The starting design was a helical minibinder of 68 residues, modelled against the bacteriophage T5 Orf172 DNA-binding domain-containing protein from Geodia barretti.

Target sequence: MAKFVGKTLEEIAALPVFPEPEETDGGTVSAGGPGYVYFITESGHTSYFKVGRTVNPKIRAGNLQTGNPRELTMQAIEVPQMKVEDRLKEAMAAKYNRANGGKEWFSGNVAEAYNLFLAIVNAA

Starting design: SPLSAAEVALFGTEEEFIEVMRINADLFRRGMNGEKLTPEDVEPYIKKFPKFREMFYMQIDFINRLMQ

The binder lay along the target's C-terminal helix and the neighboring strands. Its helix 1 touched target A119, while helix 2 met A111, Y114 and N115. From helix 4, binder F62 nestled against target F39, T73, Q75 and Y114, and binder L66 reached the target's S43–G44 loop. All structures and binding effects here are computed estimates that only experiments could confirm. Each variant was made from the best design so far, the incumbent, and compared with it.

The first variant combined P to L at position 2, R to A at position 65 and L to H at position 66, and was expected to reduce affinity. Binder P2 had no steady contact, but R65 had hydrogen-bonded to target K7, M74 and Q75, and L66 had made a backbone hydrogen bond with G44. No reliable pose emerged, so no single mutation could be blamed, and the starting design stayed.

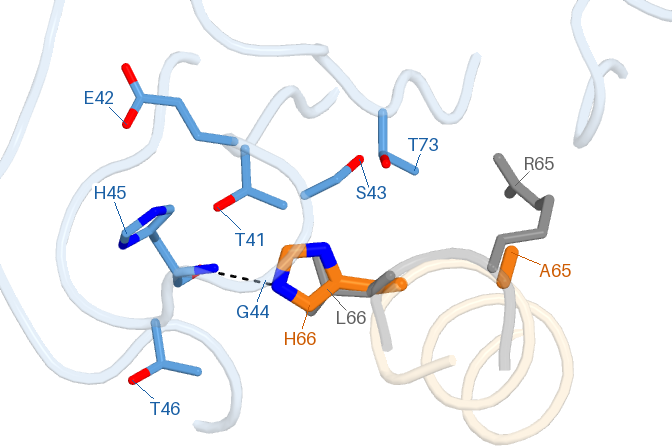
Binder L to H at position 66 and R to A at position 65 near target T41–T46 and T73, with old side chains gray, new ones orange and target residues blue. In every panel, a dashed line is a polar contact in that particular model; a bond that most other predictions lack is treated as absent in the text.

M to F at position 67, near the end of helix 4, was expected to enhance affinity. The methionine had only grazed target G44 and H45, whereas the phenylalanine rested on G44 and T46. A flat ring probably covered this loop better, since glycine leaves the backbone exposed. The variant became the incumbent.

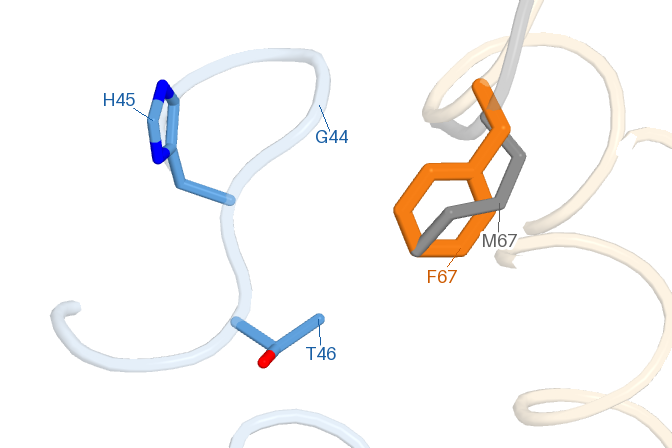
Binder M to F at position 67 beside target G44, H45 and T46.

Pairing R to K at position 65 with F to M at position 67 was expected to reduce affinity sharply. Binder R65 had hydrogen-bonded to target K7, M74 and Q75, and F67 had covered the loop, but this variant could not be placed with confidence. Because it differed from the starting design only by K65, the lysine probably contributed to that uncertainty. Both mutations were dropped.

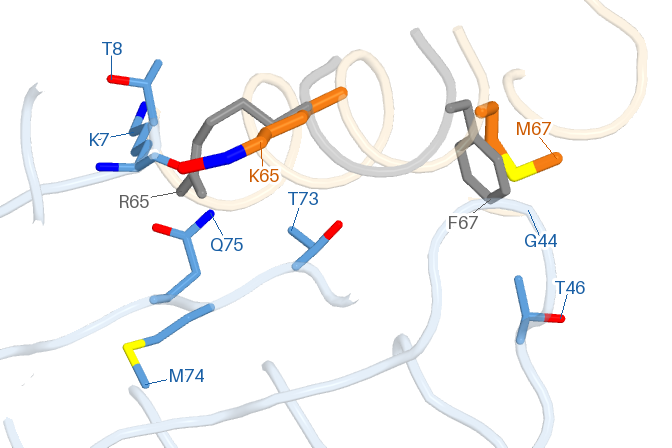
Binder R to K at position 65 and F to M at position 67, with target K7, G44, T46, M74 and Q75.

With M to N at position 58 and Q to V at position 59, both in helix 4, affinity was expected to rise. Binder N58 kept the contact with target F4, traded I77 for K7, and made a hydrogen bond to Q75 involving the backbone. Binder V59 still leaned on target Y114 but gave up the glutamine's bond to N115. The pose shifted, bringing binder F17 onto target A119, so the benefit may have come from the overall reseating. Both mutations were kept.

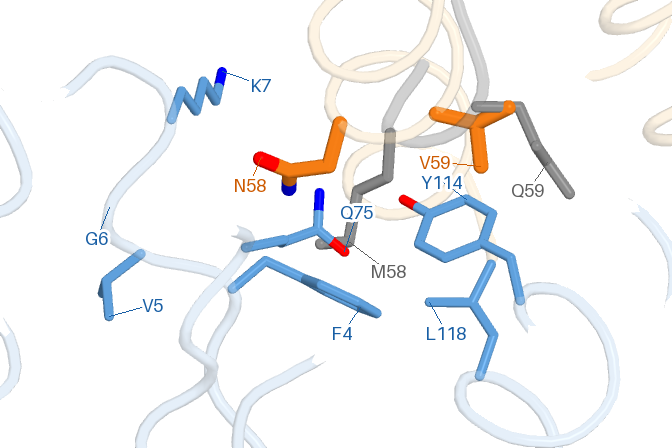
Binder M to N at position 58 and Q to V at position 59, with target F4, K7, Q75 and Y114.

A to I at position 25, E to R at position 54 and N to Q at position 58 were together expected to enhance affinity greatly. In helix 2, the alanine had hardly reached the target, while I25 pressed against target A111 and E112. Binder R54 settled onto target F4, which the glutamate had only brushed. Binder Q58 added contact with target L118 and hydrogen bonds to Y114 and N122. Longer side chains plausibly closed gaps, though their shares could not be separated. All three entered the incumbent.

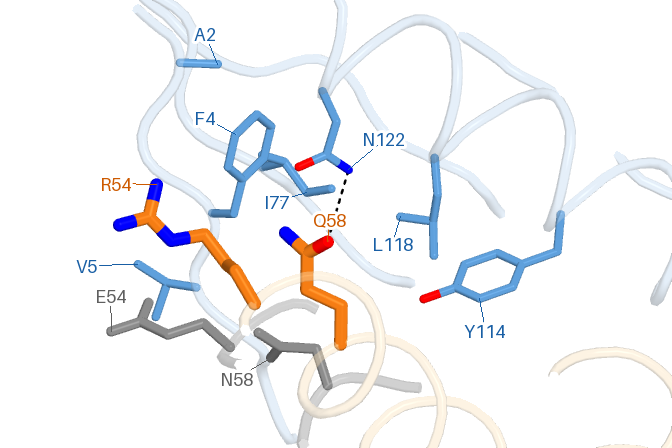
Binder N to Q at position 58 and E to R at position 54, with target F4, Y114, L118 and N122.

Affinity was expected to fall with M to E at position 21 and Q to K at position 58. Binder E21 still touched target N115 but lacked the methionine's backbone hydrogen bond. Binder K58 held on to target Y114 and L118 while losing F4, Q75 and N122. Lysine's side chain cannot accept hydrogen bonds as an amide can, which may have mattered, as may the new charge at position 21. The incumbent stood.

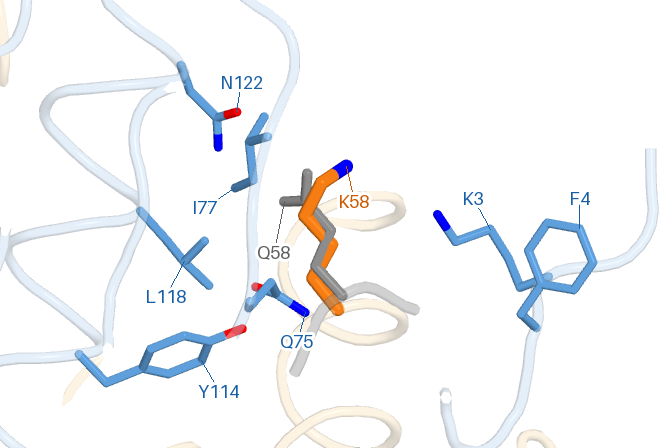
Binder Q to K at position 58 among target F4, Q75, Y114, L118 and N122.

E to D at position 7, in helix 1, with F to V at position 62 was expected to reduce affinity severely. Binder E7 had formed a salt bridge with target R87, and F62 had sat among F39, T73, Q75 and Y114. Either shorter replacement might have fallen short of its partners, but the model gave no dependable pose to inspect. Neither was retained.

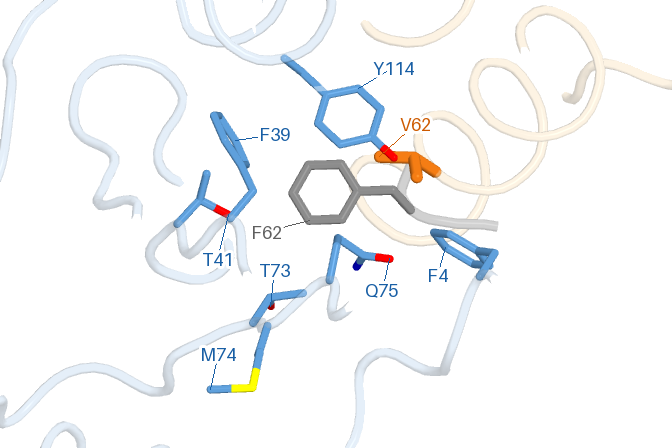
Binder F to V at position 62, with target F39, T73, Q75 and Y114.

On its own, R to A at position 65 was expected to enhance affinity. The arginine's hydrogen bonds to the backbone of target K7 and M74 disappeared, and the alanine instead touched V5 and bonded through the backbone to K3. Binder F62 exchanged target T73 and Q75 for V5 and V110. A small side chain may have let the target's N-terminal segment settle closer. This mutation, earlier rejected in company on a different incumbent, was now carried forward.

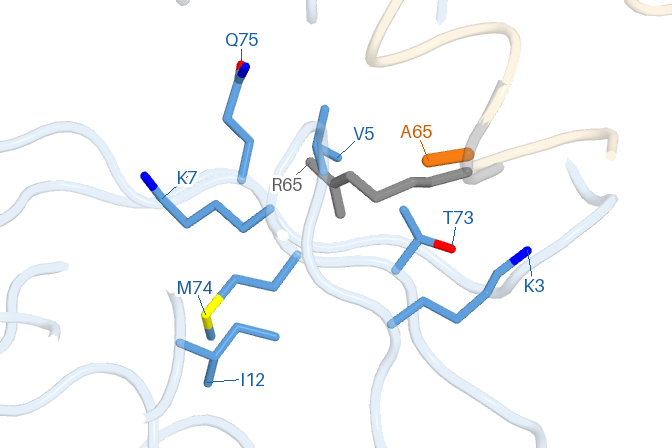
Binder R to A at position 65, with target K3, V5, K7 and M74.

A steep drop in affinity was expected from I to M at position 25 together with F to N at position 62. Binder I25 had rested on target A111 and E112, and F62 on V5, F39, V110 and Y114. A small polar amide seemed poorly suited to that largely hydrophobic pocket, although the lack of a reliable pose left the methionine's role open. The variant was discarded.

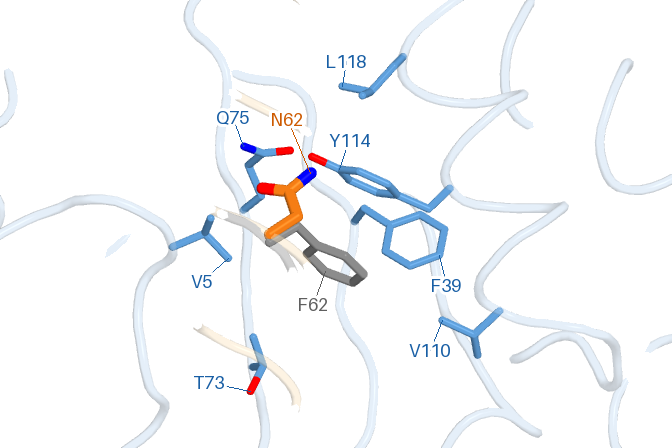
Binder F to N at position 62, laid onto the earlier pose, with target V5, F39, V110 and Y114.

L to K at position 10 and L to Q at position 66 were jointly expected to enhance affinity. In helix 1, K10 kept the contact with target A123 and added a hydrogen bond to its backbone. Binder Q66 preserved the leucine's contacts with target S43 and G44, and gained hydrogen bonds to T41, T73 and the backbone of E42 and H45. Both sites offered polar partners that a leucine side chain cannot satisfy, a likely source of the gain. This became the incumbent.

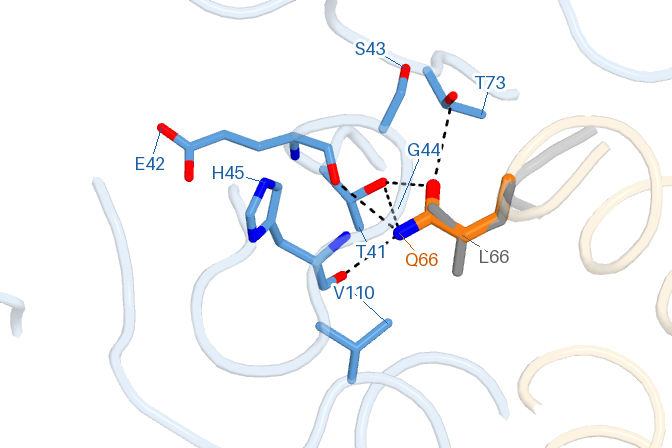
Binder L to Q at position 66 beside target T41–H45 and T73.

F to M at position 62, alone, was expected to reduce affinity greatly. The ring had been surrounded by target V5, F39, T73, V110 and Y114, and without it the binder's placement became uncertain. Hydrophobicity alone was apparently insufficient, perhaps because a flexible chain could not reproduce the ring's shape. The phenylalanine stayed.

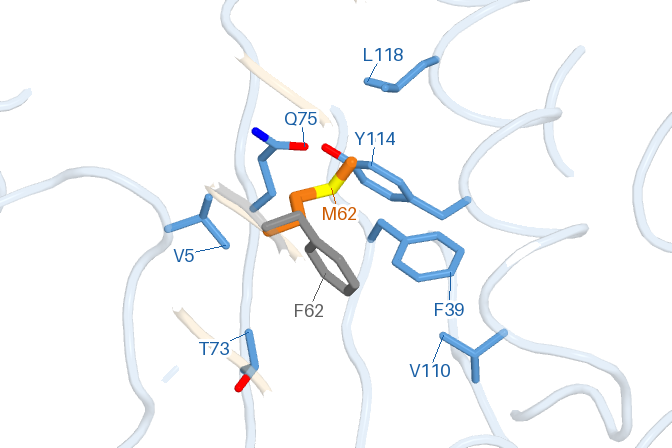
Binder F to M at position 62, laid onto the earlier pose, with target V5, F39, T73, V110 and Y114.

For F to Y at position 62, the expectation was a large reduction in affinity. The pose shifted, the tyrosine left the pocket for target E42, and binder K10 lost its bond to target A123. The pocket may have had neither room nor a partner for the added hydroxyl. The mutation was rejected.

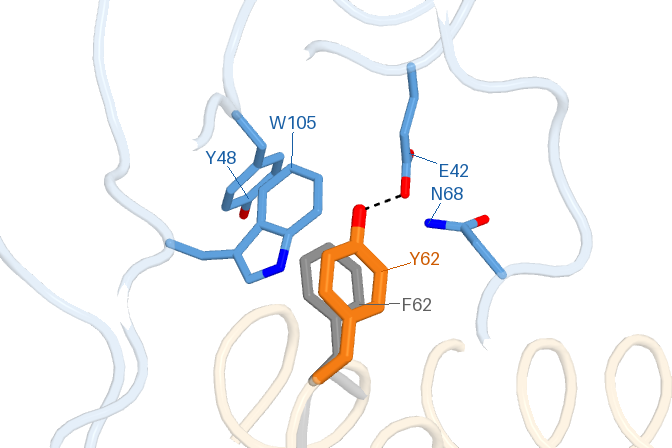
Binder F to Y at position 62, with the old binder laid onto the new pose, near target E42, Y48, N68 and W105.

P to N at position 2, I to A at position 25 and Q to L at position 66 were expected to reduce affinity considerably. In the binder's N-terminal loop, N2 kept most of the proline's contacts but lost target A91. Binder A25 no longer reached target A111 or E112, and L66 lost the glutamine's side-chain hydrogen bonds. New contacts elsewhere, such as binder D61 on target K7, apparently did not compensate. The incumbent was unchanged.

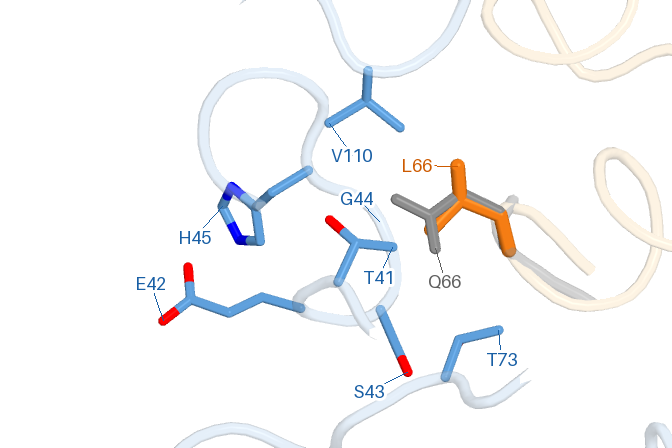
Binder Q to L at position 66, with target T41–H45 and T73.

Changing K to F at position 10 was expected to reduce affinity steeply. The ring lay on target A119 and N122 but could not replace the bond to A123. Binder P2 also came away from target R87, A91 and K95, suggesting that the bulk had dislodged the binder's N-terminus. The lysine remained.

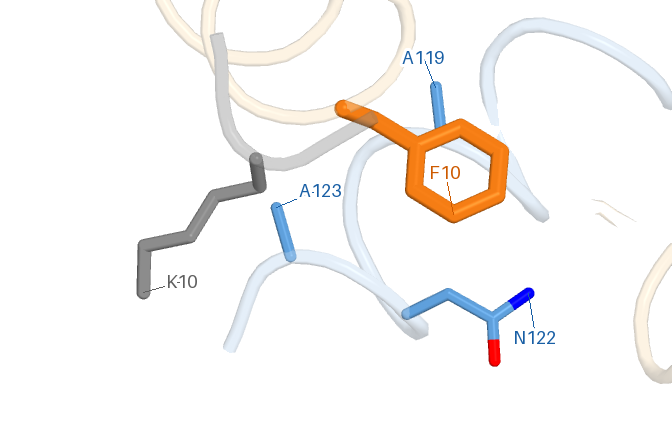
Binder K to F at position 10, with target A119, N122 and A123.

R to D at position 54 with Q to L at position 66 was expected to reduce affinity by a wide margin. No trustworthy pose was found. Leucine removed binder Q66's side-chain bonds to the target loop, yet earlier designs had docked with it. Binder R54 had by then only skimmed target I77 and N122, so the contacts did not fully explain the result. Both mutations were left behind.

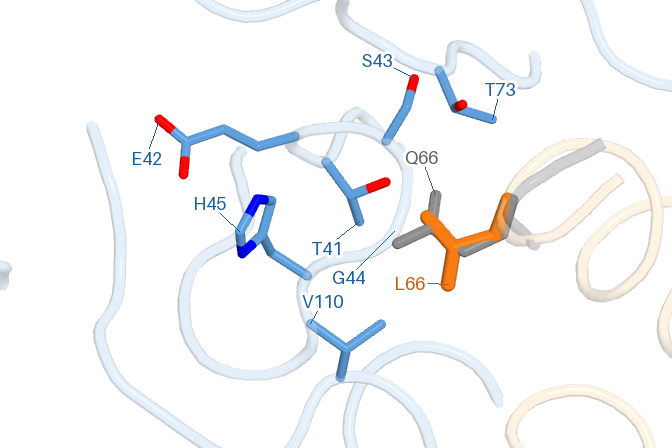
Binder Q to L at position 66, laid onto the earlier pose, with target T41–H45 and T73.

Reduced affinity was expected for K to I at position 10 combined with M to Q at position 21. Binder I10 still touched target A123 but had no side-chain donor for its backbone. Binder Q21 only brushed target N115 and L116, where the methionine had packed against N115 and bonded to it through the backbone. Either loss could have contributed, and the incumbent held.

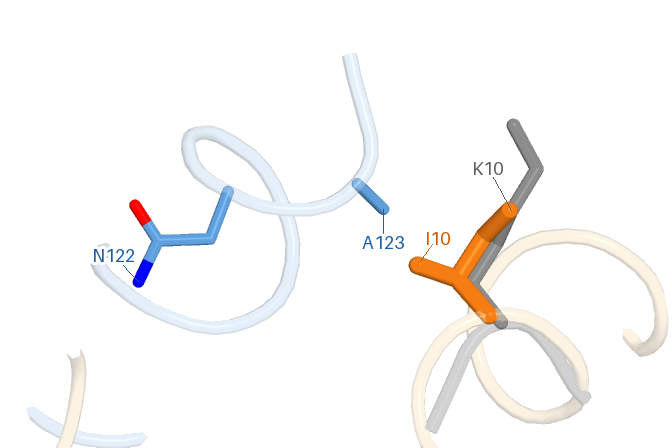
Binder K to I at position 10, with target N122 and A123.

L to Q at position 3 was expected to reduce affinity heavily. The leucine had covered target L116, A119 and I120, whereas the glutamine found no lasting contact, and binder P2 lost target R87, A91 and K95. This hydrophobic patch probably anchored the whole N-terminal loop of the binder. The leucine was kept.

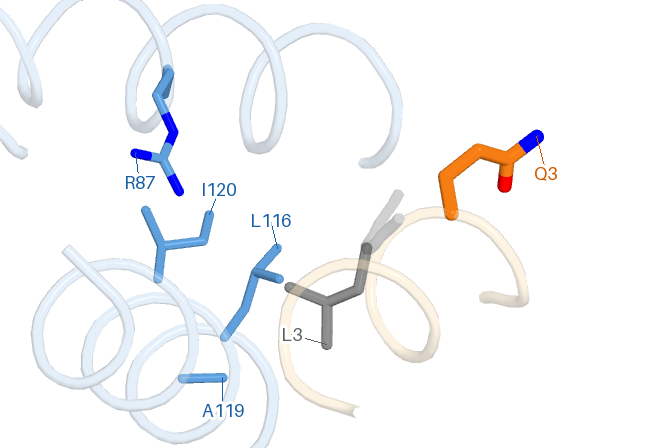
Binder L to Q at position 3, with target R87, L116, A119 and I120.

The best design overall was the variant that introduced K10 and Q66, which also carried I25, R54, Q58, V59, A65 and F67. Its interface was modelled with confidence, and it was expected to enhance affinity greatly over the start.

Final design: SPLSAAEVAKFGTEEEFIEVMRINIDLFRRGMNGEKLTPEDVEPYIKKFPKFRRMFYQVIDFINAQFQ

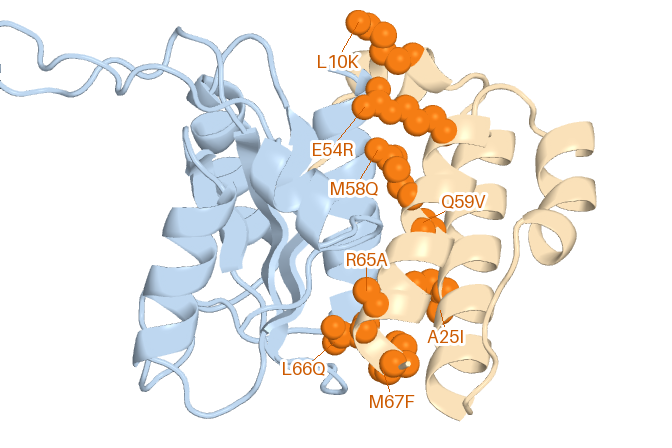
The whole final complex, with the target pale blue, the binder pale orange and side chains that differ from the start as orange spheres.

The predictions favored hydrophobic anchors of the right shape. Single mutations supported binder F62 in the pocket lined by target V5, F39, V110 and Y114, binder L3 on target L116, A119 and I120, and binder F67 over target G44 and T46. They also favored a small alanine at position 65, beside the target's N-terminal segment.

Around these anchors, the predictions favored polar side chains with specific partners: binder Q66 at the target's T41–H45 loop, Q58 near target N122, and K10 at the backbone of target A123. Binder I25 and M21 supplied packing along the target's C-terminal helix. These preferences rested mostly on combined mutations and were less certain. The clearest things to avoid were replacing F62, even with methionine or tyrosine, putting a polar residue at position 3, and placing a bulky ring at position 10.